Edits to an antibody Fv against UPF0235 protein EYG25_03725

The target is the archaeal UPF0235 protein EYG25_03725 (residues written without a prefix): MAGAALQAIEGGTLLTLRVAPGASRDALGEFNEWRGALAVRVSTPASSGRANRALLKLLERELRLEPGSAELLCGHRSRSKQVRLPLPYDEATNRLAEALR

Starting Fv (heavy chain H: and light chain L:, each numbered sequentially): VH: DVQLQESGPSLVKPSQTLSLTCSVTGDEIEDGVWSWIRKFPGNRLEYMGYVSRSGSGKYNPSLKSRISITRDTSKNQYYLDLNSVTTEDTATYYCANALLDYWGQGTLVTVSA VL: DIVLTQSPATLSVTPGNSVSLSCRASQSVGSNLHWYQQKSHESPRLLIKYASTRASGIPSRFRGRGRGTRFRLSINSVETEDFGMYFCQQGLQSPSTFGGGTKLEIK

The two are predicted to dock like this:
């Protein structure tokens, strides 16, 4: 499932996300195979720097990363974002699968 | 969308430091990773390095003793410093995002006496 | 460093015909191989990411394939705006590296 949203890159693993605004709380959502992206719900407006930081904190918590270690590689003022996780591909796959259960 | 723009001198003398600025608009640089690339005469591209979210630089080993890539998040800018340049450093310099899908226009820097 | 070898160095084609450009890596890059176009006086433009995924706004006549050490970029029915330089790039292993380029020119 989640492996299609992940790609190996220098320094870690790239995670492709689609951010859905207006949720009551921040949460990881379902994988959309047609989009090749993991849905993520946020309560913060999606286009702000504060929202981007909130997204990174959510990922760090859910994937058990060191705080500050996830990096936004492509995250413009849009709902489509790409984040580098400081994990090898197989480890990122395992942790993401665990977080989505 | 993200836009990147290089600025700095077009002519630098040998042994000096080449210093360039990349100004980024349409995105905030604080949580991202930002790159410098150069293209030599003869169409050879070289990835120079990047500055990470922590503010630390990661460099091509061919340049590591001469290169520094830094940032100023308050100005939304990041910088290239290349020390002790020679004529072999003559190239068009580009800033780009981490995934290299957004590039600046490039700035030609000539190193000449 | 991972060396990317592009061939041919120059490829002459009549508009309307199809071409295929090659990129070979000195060691496996998995699918972490990307293709760029650069026309005279322009910045590089991403065409294909991760071997086979077209970047946003790239026409469907551009197709990428390959995995490991051997990759190809195909251009079906070449148009006059397609002439220029084409580069492959890997981002799996530091330092990131580019191929030497293929010049696509009118026959």
């Amino acid at each position: 499932m989640a492996g299609a949203a992940l790609q190996a890159i220098e320094g870690g693993t790239l995670l492709t996300l689609r951010v859905a605004p207006g949720a009551s709380r921040d949460a990881l959502g379902e994988f959309n195979e047609w989009r090749g992206a993991l849905a993520v719900r946020v309560s913060t407006p999606a286009s702000s720097g504060r929202a981007n930081r909130a997204l990174l904190k959510l990922l760090e918590r859910e994937l058990r990363l060191e705080p500050g270690s996830a990096e936004l590689l492509c995250g413009h003022r849009s709902r489509s974002k790409q984040v580098r996780l400081p994990l090898p591909y197989d480890e990122a796959t395992n942790r993401l699968a665990e977080a989505l259960r | 969308d993200v836009q990147l723009q290089e600025s700095g001198p077009s002519l630098v003398k040998p042994s000096q430091t080449l210093s360039l600025t990349c100004s980024v608009t349409g995105d905030e640089i604080e949580d991202g990773v930002w790159s410098w690339i150069r293209k030599f005469p003869g169409n050879r591209l070289e990835y120079m390095g990047y500055v990470s979210r922590s503010g630390s630089g990661k460099y091509n080993p061919s340049l590591k003793s001469r290169i520094s890539i830094t940032r100023d998040t308050s100005k939304n800018q990041y910088y290239l410093d290349l020390n002790s340049v020679t004529t072999e450093d003559t190239a068009t310099y580009y800033c780009a995002n981490a995934l290299l899908d957004y590039w600046g226009q490039g700035t030609l820097v000539t190193v000449s006496a | 460093d991972i060396v990317l070898t592009q061939s041919p160095a120059t490829l002459s084609v009549t508009p309307g015909n199809s071409v295929s450009l090659s990129c070979r890596a000195s060691q496996s890059v998995g699918s972490n191989l990307h293709w760029y176009q650069q026309k005279s006086h322009e910045s590089p433009r991403l065409l294909i990411k991760y071997a086979s995924t077209r970047a946003s706004g790239i026409p469907s006549r551009f197709r990428g394939r390959g995995r490991g050490t051997r990759f190809r970029l195909s251009i079906n029915s070449v148009e006059t705006e397609d002439f220029g330089m084409y580069f492959c790039q890997q981002g799996l292993q530091s330092p990131s590296t580019f191929g030497g380029g293929t010049k696509l020119e009118i026959k």

All structures and effects on binding described here are computed, and none has been tested by experiment.

Trial 1. H:Val33 to Ile lengthens a CDR-H1 side chain that rests against Glu71 and Leu73 on a target strand. The variant underperforms the starting design by a wide margin in silico. No reliable binding arrangement emerges, so contacts cannot explain why one extra carbon costs so much.

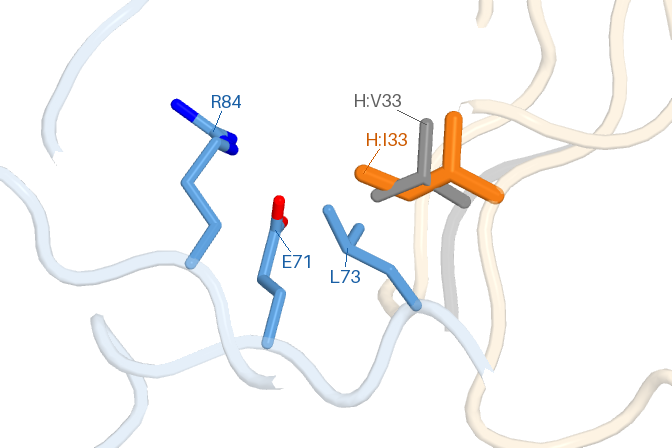
H:Val33 to Ile is shown with Glu71, Leu73 and Arg84, with the old side chain in gray, the new one in orange and target residues in blue. Here and below, any dashes link polar atoms that lie close in one sampled model; the discussion ignores those that don't recur across predictions.

Trial 2. H:Asp31 to Phe replaces a CDR-H1 residue that forms a salt bridge with Arg53, touches Leu56 and shares a backbone hydrogen bond with Leu72. This design is predicted to bind better and becomes the current lead. The ring lies against Asn52, Arg53 and Leu56, and the backbone bond survives. Covering this helix face with a nonpolar group is probably worth more than the lost ion pair.

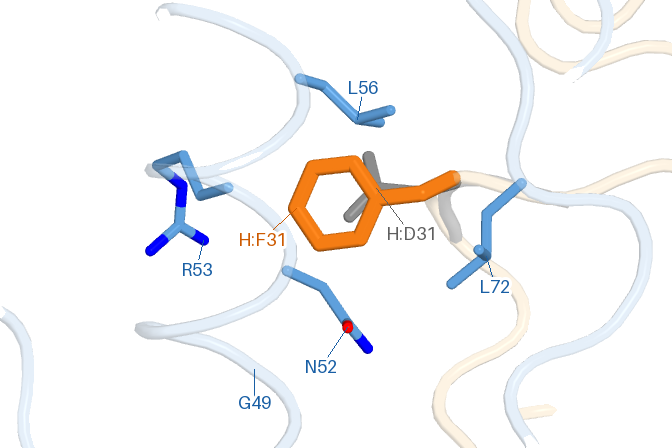
H:Asp31 to Phe is shown with Asn52, Arg53, Leu56 and Leu72.

Trial 3. H:Val33 to Ile is now made alongside H:Phe31, with the valine still contacting Glu71 and Leu73. Predicted binding is far worse than for the current lead. The complex again cannot be modeled with confidence, leaving the cause open.

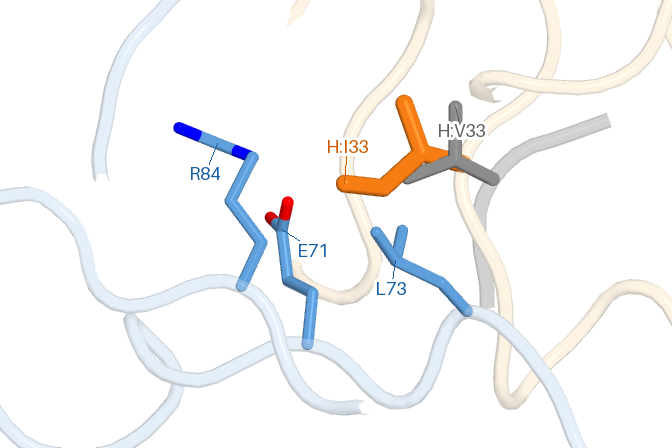
H:Val33 to Ile is shown with Glu71, Leu73 and Arg84.

Trial 4. H:Val33 to Pro puts a ring that constrains the backbone at the same contact with Glu71 and Leu73. It underperforms in silico. Proline keeps both contacts, H:Glu28 gains a hydrogen bond to the Gly49 backbone, H:Phe31 adds contact with Leu72, and H:Arg53 reaches Leu56. These gains do not explain the decline, which may reflect loop strain or the loss of a backbone NH.

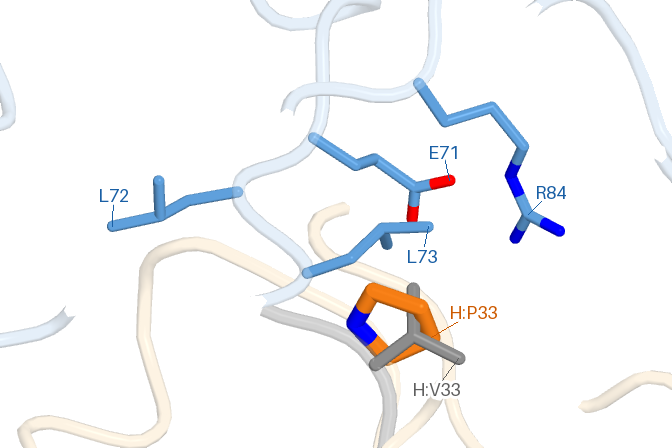
H:Val33 to Pro is shown with Glu71, Leu72, Leu73 and Arg84.

Trial 5. L:Leu92 to Ile changes a CDR-L3 residue that touches Ala8 and Ile9 and has a backbone hydrogen bond with Glu10. Predicted binding is essentially unchanged, and the edit is not kept. Isoleucine preserves the nonpolar contacts but loses the backbone bond, perhaps offset by a new hydrogen bond from H:Tyr50 to Glu10.

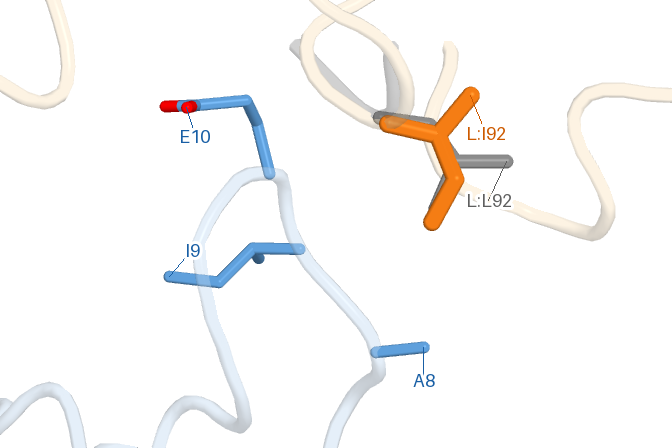
L:Leu92 to Ile is shown with Ala8, Ile9 and Glu10.

Trial 6. Four edits are combined: H:Phe31 to Arg, H:Leu99 to Gly, L:Tyr50 to Trp and L:Leu92 to Ile. H:Phe31 covers the helix, H:Leu99 in CDR-H3 contacts Leu14, Leu73 and Gln82, L:Tyr50 in CDR-L2 contacts Gln7 and Leu14, and L:Leu92 lies along Ala8 to Glu10. The combination is predicted to bind far worse, and its placement on the target is uncertain. A positive charge near Arg53 and removal of the H:Leu99 side chain are plausible liabilities, but neither is tested alone.

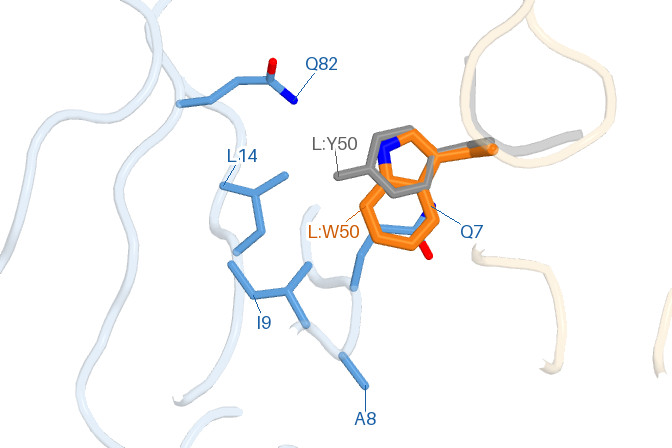
L:Tyr50 to Trp, overlaid on the earlier design's pose, is shown with Gln7, Ile9, Leu14 and Gln82.

Trial 7. H:Ser52 to Arg places a long, positive side chain in CDR-H2, where serine only grazes Glu71. The variant outperforms the current lead in silico and replaces it. The arginine sits near Arg84, a normally unfavorable pairing, so its own contacts do not explain the gain. H:Tyr50 now touches and hydrogen bonds to Glu10, hinting at an indirect effect, although that bond also appears in trial 5 without a net benefit.

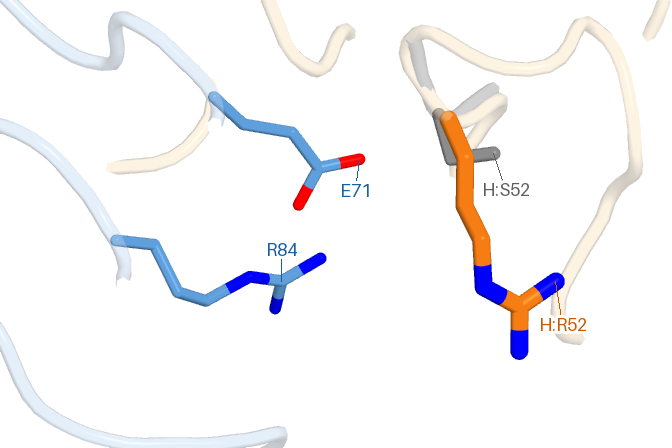
H:Ser52 to Arg is shown with Glu71 and Arg84.

Trial 8. The edits are H:Val33 to Thr, H:Leu99 to Phe, L:Leu92 to Gly and L:Gln93 to Asn. H:Val33 contacts Glu71 and Leu73, H:Leu99 contacts Leu73 and Gln82, L:Leu92 lies along Ala8 to Glu10, and L:Gln93 just brushes Glu10. Together they underperform severely in silico, and no dependable complex is obtained. Disturbing three nonpolar contacts at once may be responsible, though the individual effects cannot be separated.

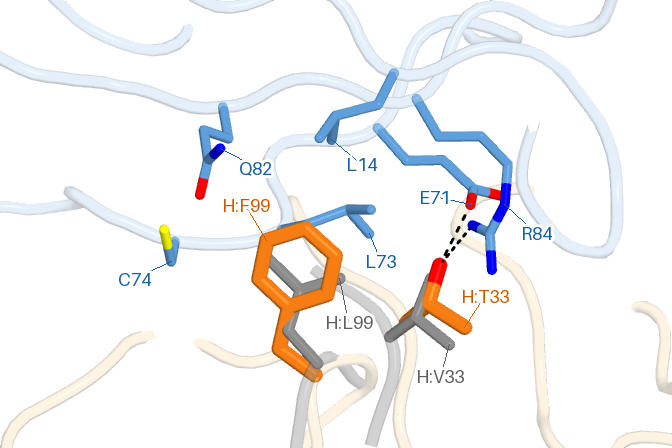
H:Leu99 to Phe and H:Val33 to Thr are shown with Leu14, Glu71, Leu73 and Gln82.

Trial 9. H:Val33 to Met brings a longer, unbranched side chain to Glu71 and Leu73. The design is predicted to bind much worse. Methionine keeps both contacts and extends to Arg84, while H:Arg53 loses its hydrogen bond to the Gly68 backbone. Accommodating this flexible chain may shift the neighboring CDR-H2.

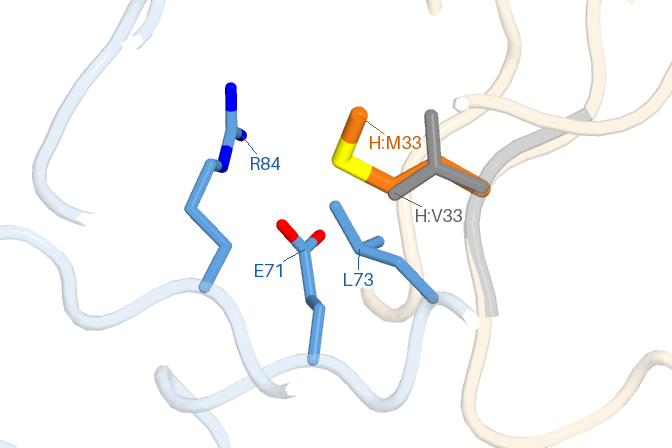
H:Val33 to Met is shown with Glu71, Leu73 and Arg84.

Trial 10. H:Glu28 to Asp shortens a CDR-H1 residue with only glancing contact to Gly49 and His76. It performs on a par with the current lead in silico and is not retained. Aspartate makes no persistent target contact, suggesting that the longer side chain contributes little.

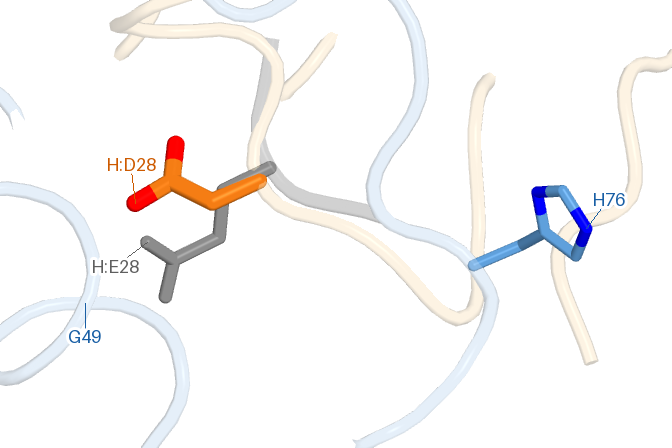
H:Glu28 to Asp is shown with Gly49 and His76.

Trial 11. H:Gly32 to Ala adds a methyl group where CDR-H1 lightly touches Leu72. Predicted binding becomes far worse. Alanine presses against Leu72, and H:Val33 gains a backbone hydrogen bond to that residue, so the contacts alone do not account for the loss. The loop may need a backbone conformation or close approach that glycine allows more easily.

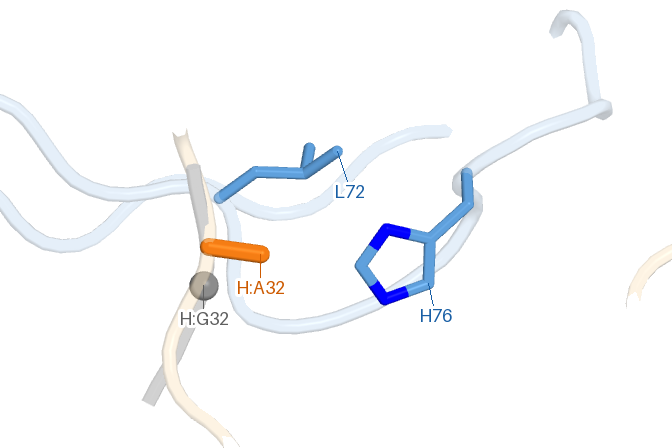
H:Gly32 to Ala is shown with Leu72 and His76.

Trial 12. This trial combines H:Gly26 to Met, H:Phe31 to Leu, H:Val33 to Ile and L:Tyr50 to Phe. In order, the old residues skim Arg77, cover the helix, contact Glu71 and Leu73, and contact Gln7 and Leu14. The set outperforms the current lead in silico, and all four edits are carried forward. H:Met26 remains marginal, H:Leu31 keeps the helix contacts and the Leu72 backbone bond, H:Ile33 adds Arg84, and L:Phe50 adds Ile9. No single edit can be credited. Given trials 1 and 3, isoleucine appears to depend on its surroundings, possibly the smaller H:Leu31 or the previously acquired H:Arg52.

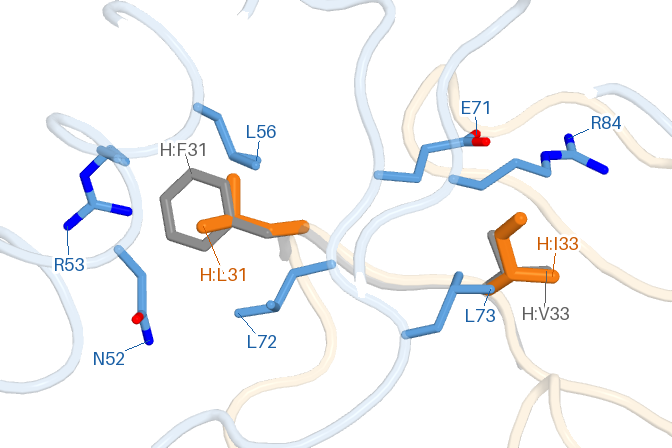
H:Phe31 to Leu and H:Val33 to Ile are shown with Asn52, Arg53, Leu56, Glu71, Leu73 and Arg84.

Trial 13. L:Phe50 to Asp substitutes a small acid for the ring that covers Gln7, Ile9 and Leu14. The variant is predicted to bind worse. Aspartate touches and hydrogen bonds to Gln7 but no longer reaches Ile9 or Leu14. An unpaired charge beside this nonpolar patch is probably costly to desolvate.

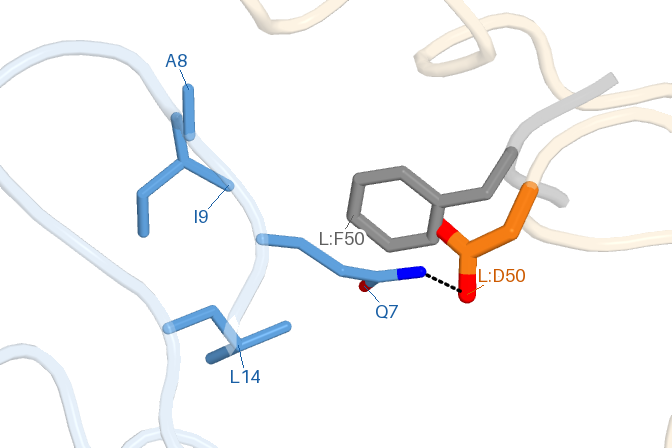
L:Phe50 to Asp is shown with Gln7, Ile9 and Leu14.

Trial 14. L:Phe50 to Thr sets a small, neutral polar residue at the same contact with Gln7, Ile9 and Leu14. Predicted binding stays about level, and phenylalanine remains. Threonine makes only a hydrogen bond to Gln7. Since it also gives up Ile9 and Leu14, charge is the likelier cause of the aspartate result.

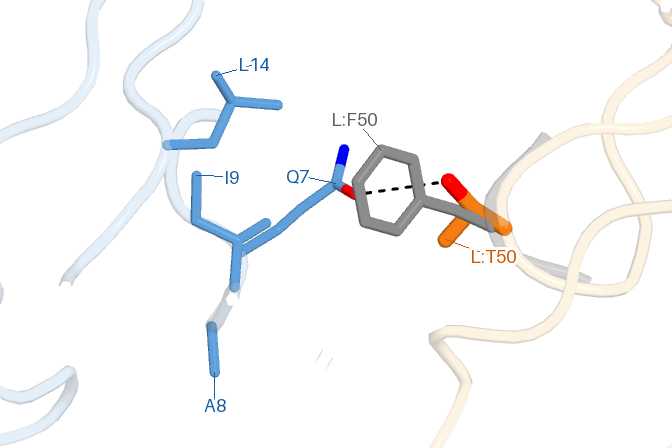
L:Phe50 to Thr is shown with Gln7, Ile9 and Leu14.

Trial 15. H:Asp101 to Arg reverses the charge of a CDR-H3 residue in faint contact with Cys74. The edit makes no appreciable difference in silico and is set aside. Arginine finds no lasting partner on the target, consistent with a peripheral position.

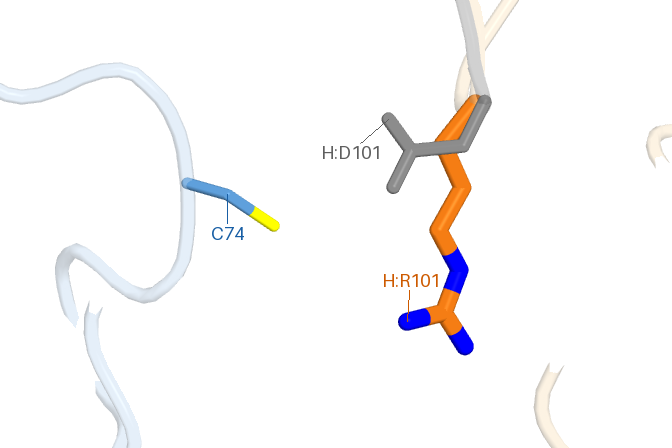
H:Asp101 to Arg is shown with Cys74.

Trial 16. H:Asp27 to Ala removes a CDR-H1 carboxylate that touches and hydrogen bonds to His76. The variant is predicted to bind about as well as the current lead, which stands. Alanine still touches His76, and H:Trp34 now does too. The hydrogen bond seems dispensable, or the new contact compensates for it.

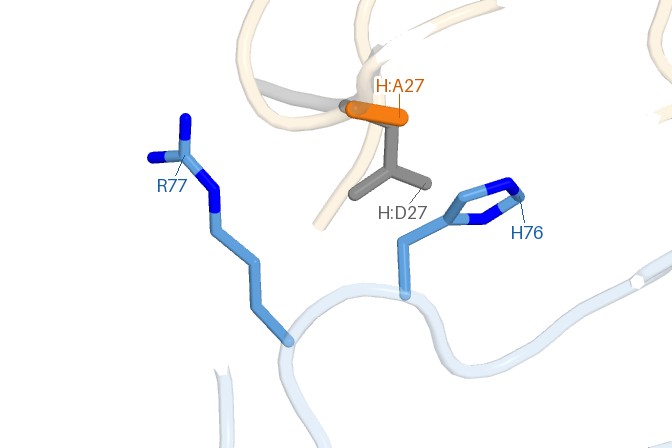
H:Asp27 to Ala is shown with His76 and Arg77.

Trial 17. L:Phe50 to Ile exchanges the ring over Gln7, Ile9 and Leu14 for a branched aliphatic group. The two designs are comparable in silico, so the edit is not adopted. Isoleucine contacts only Gln7, further suggesting that an aromatic ring is not required here.

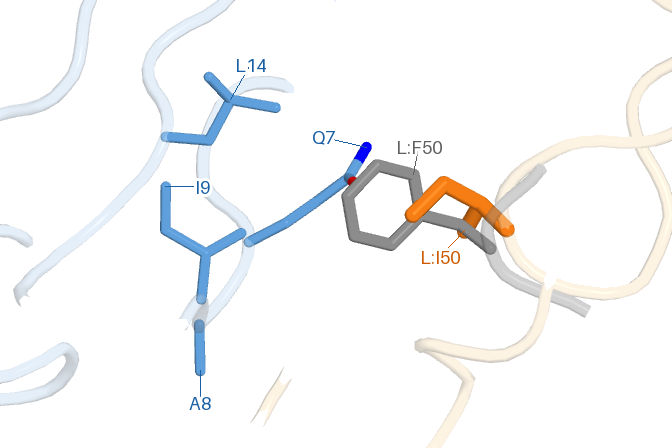
L:Phe50 to Ile is shown with Gln7, Ile9 and Leu14.

The best design overall comes from trial 12. It differs from the start by H:Gly26 to Met, H:Asp31 to Leu, H:Val33 to Ile, H:Ser52 to Arg and L:Tyr50 to Phe. Its interface is modeled with confidence, and it is predicted to bind far better than the starting Fv.

Final Fv: VH: DVQLQESGPSLVKPSQTLSLTCSVTMDEIELGIWSWIRKFPGNRLEYMGYVRRSGSGKYNPSLKSRISITRDTSKNQYYLDLNSVTTEDTATYYCANALLDYWGQGTLVTVSA VL: DIVLTQSPATLSVTPGNSVSLSCRASQSVGSNLHWYQQKSHESPRLLIKFASTRASGIPSRFRGRGRGTRFRLSINSVETEDFGMYFCQQGLQSPSTFGGGTKLEIK

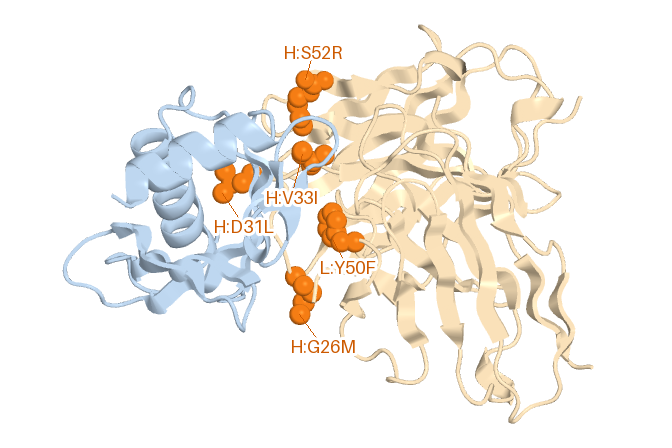
The final complex is shown with the target in pale blue, the binder in pale orange and side chains that differ from the start as orange spheres.

Against this target, the predictions favor nonpolar contact with the helix and strands, flanked by polar bonds. H:31 suits a sizeable hydrophobic residue, Phe or Leu, over Asn52, Arg53 and Leu56, with its backbone bonded to Leu72. Glycine is preferred to alanine at H:32. H:33 needs a branched nonpolar residue against Glu71 and Leu73: Val, or Ile in the final design's surroundings. Arginine is favored over serine at H:52, for unclear reasons.

Other modeled contacts are retained, though mostly not probed individually. H:Ala98 and H:Leu99 cover Leu73, with the leucine also reaching Leu14 and Gln82. H:Glu30 pairs with Arg53, while H:Arg53 pairs with Glu60 and bonds to the Gly68 and Ala70 backbone. H:Tyr50, H:Lys58 and the CDR-L3 backbone hold Glu10, beside a Leu or Ile at L:92 that contacts Ala8 and Ile9.

L:50 accepts varied neutral side chains, and the edits tried at H:27, H:28 and H:101 matter little. The predictions argue against Asp at L:50, Pro or Met at H:33, Ile there without accompanying changes, and combinations that replace H:Leu99 along with other nonpolar contacts.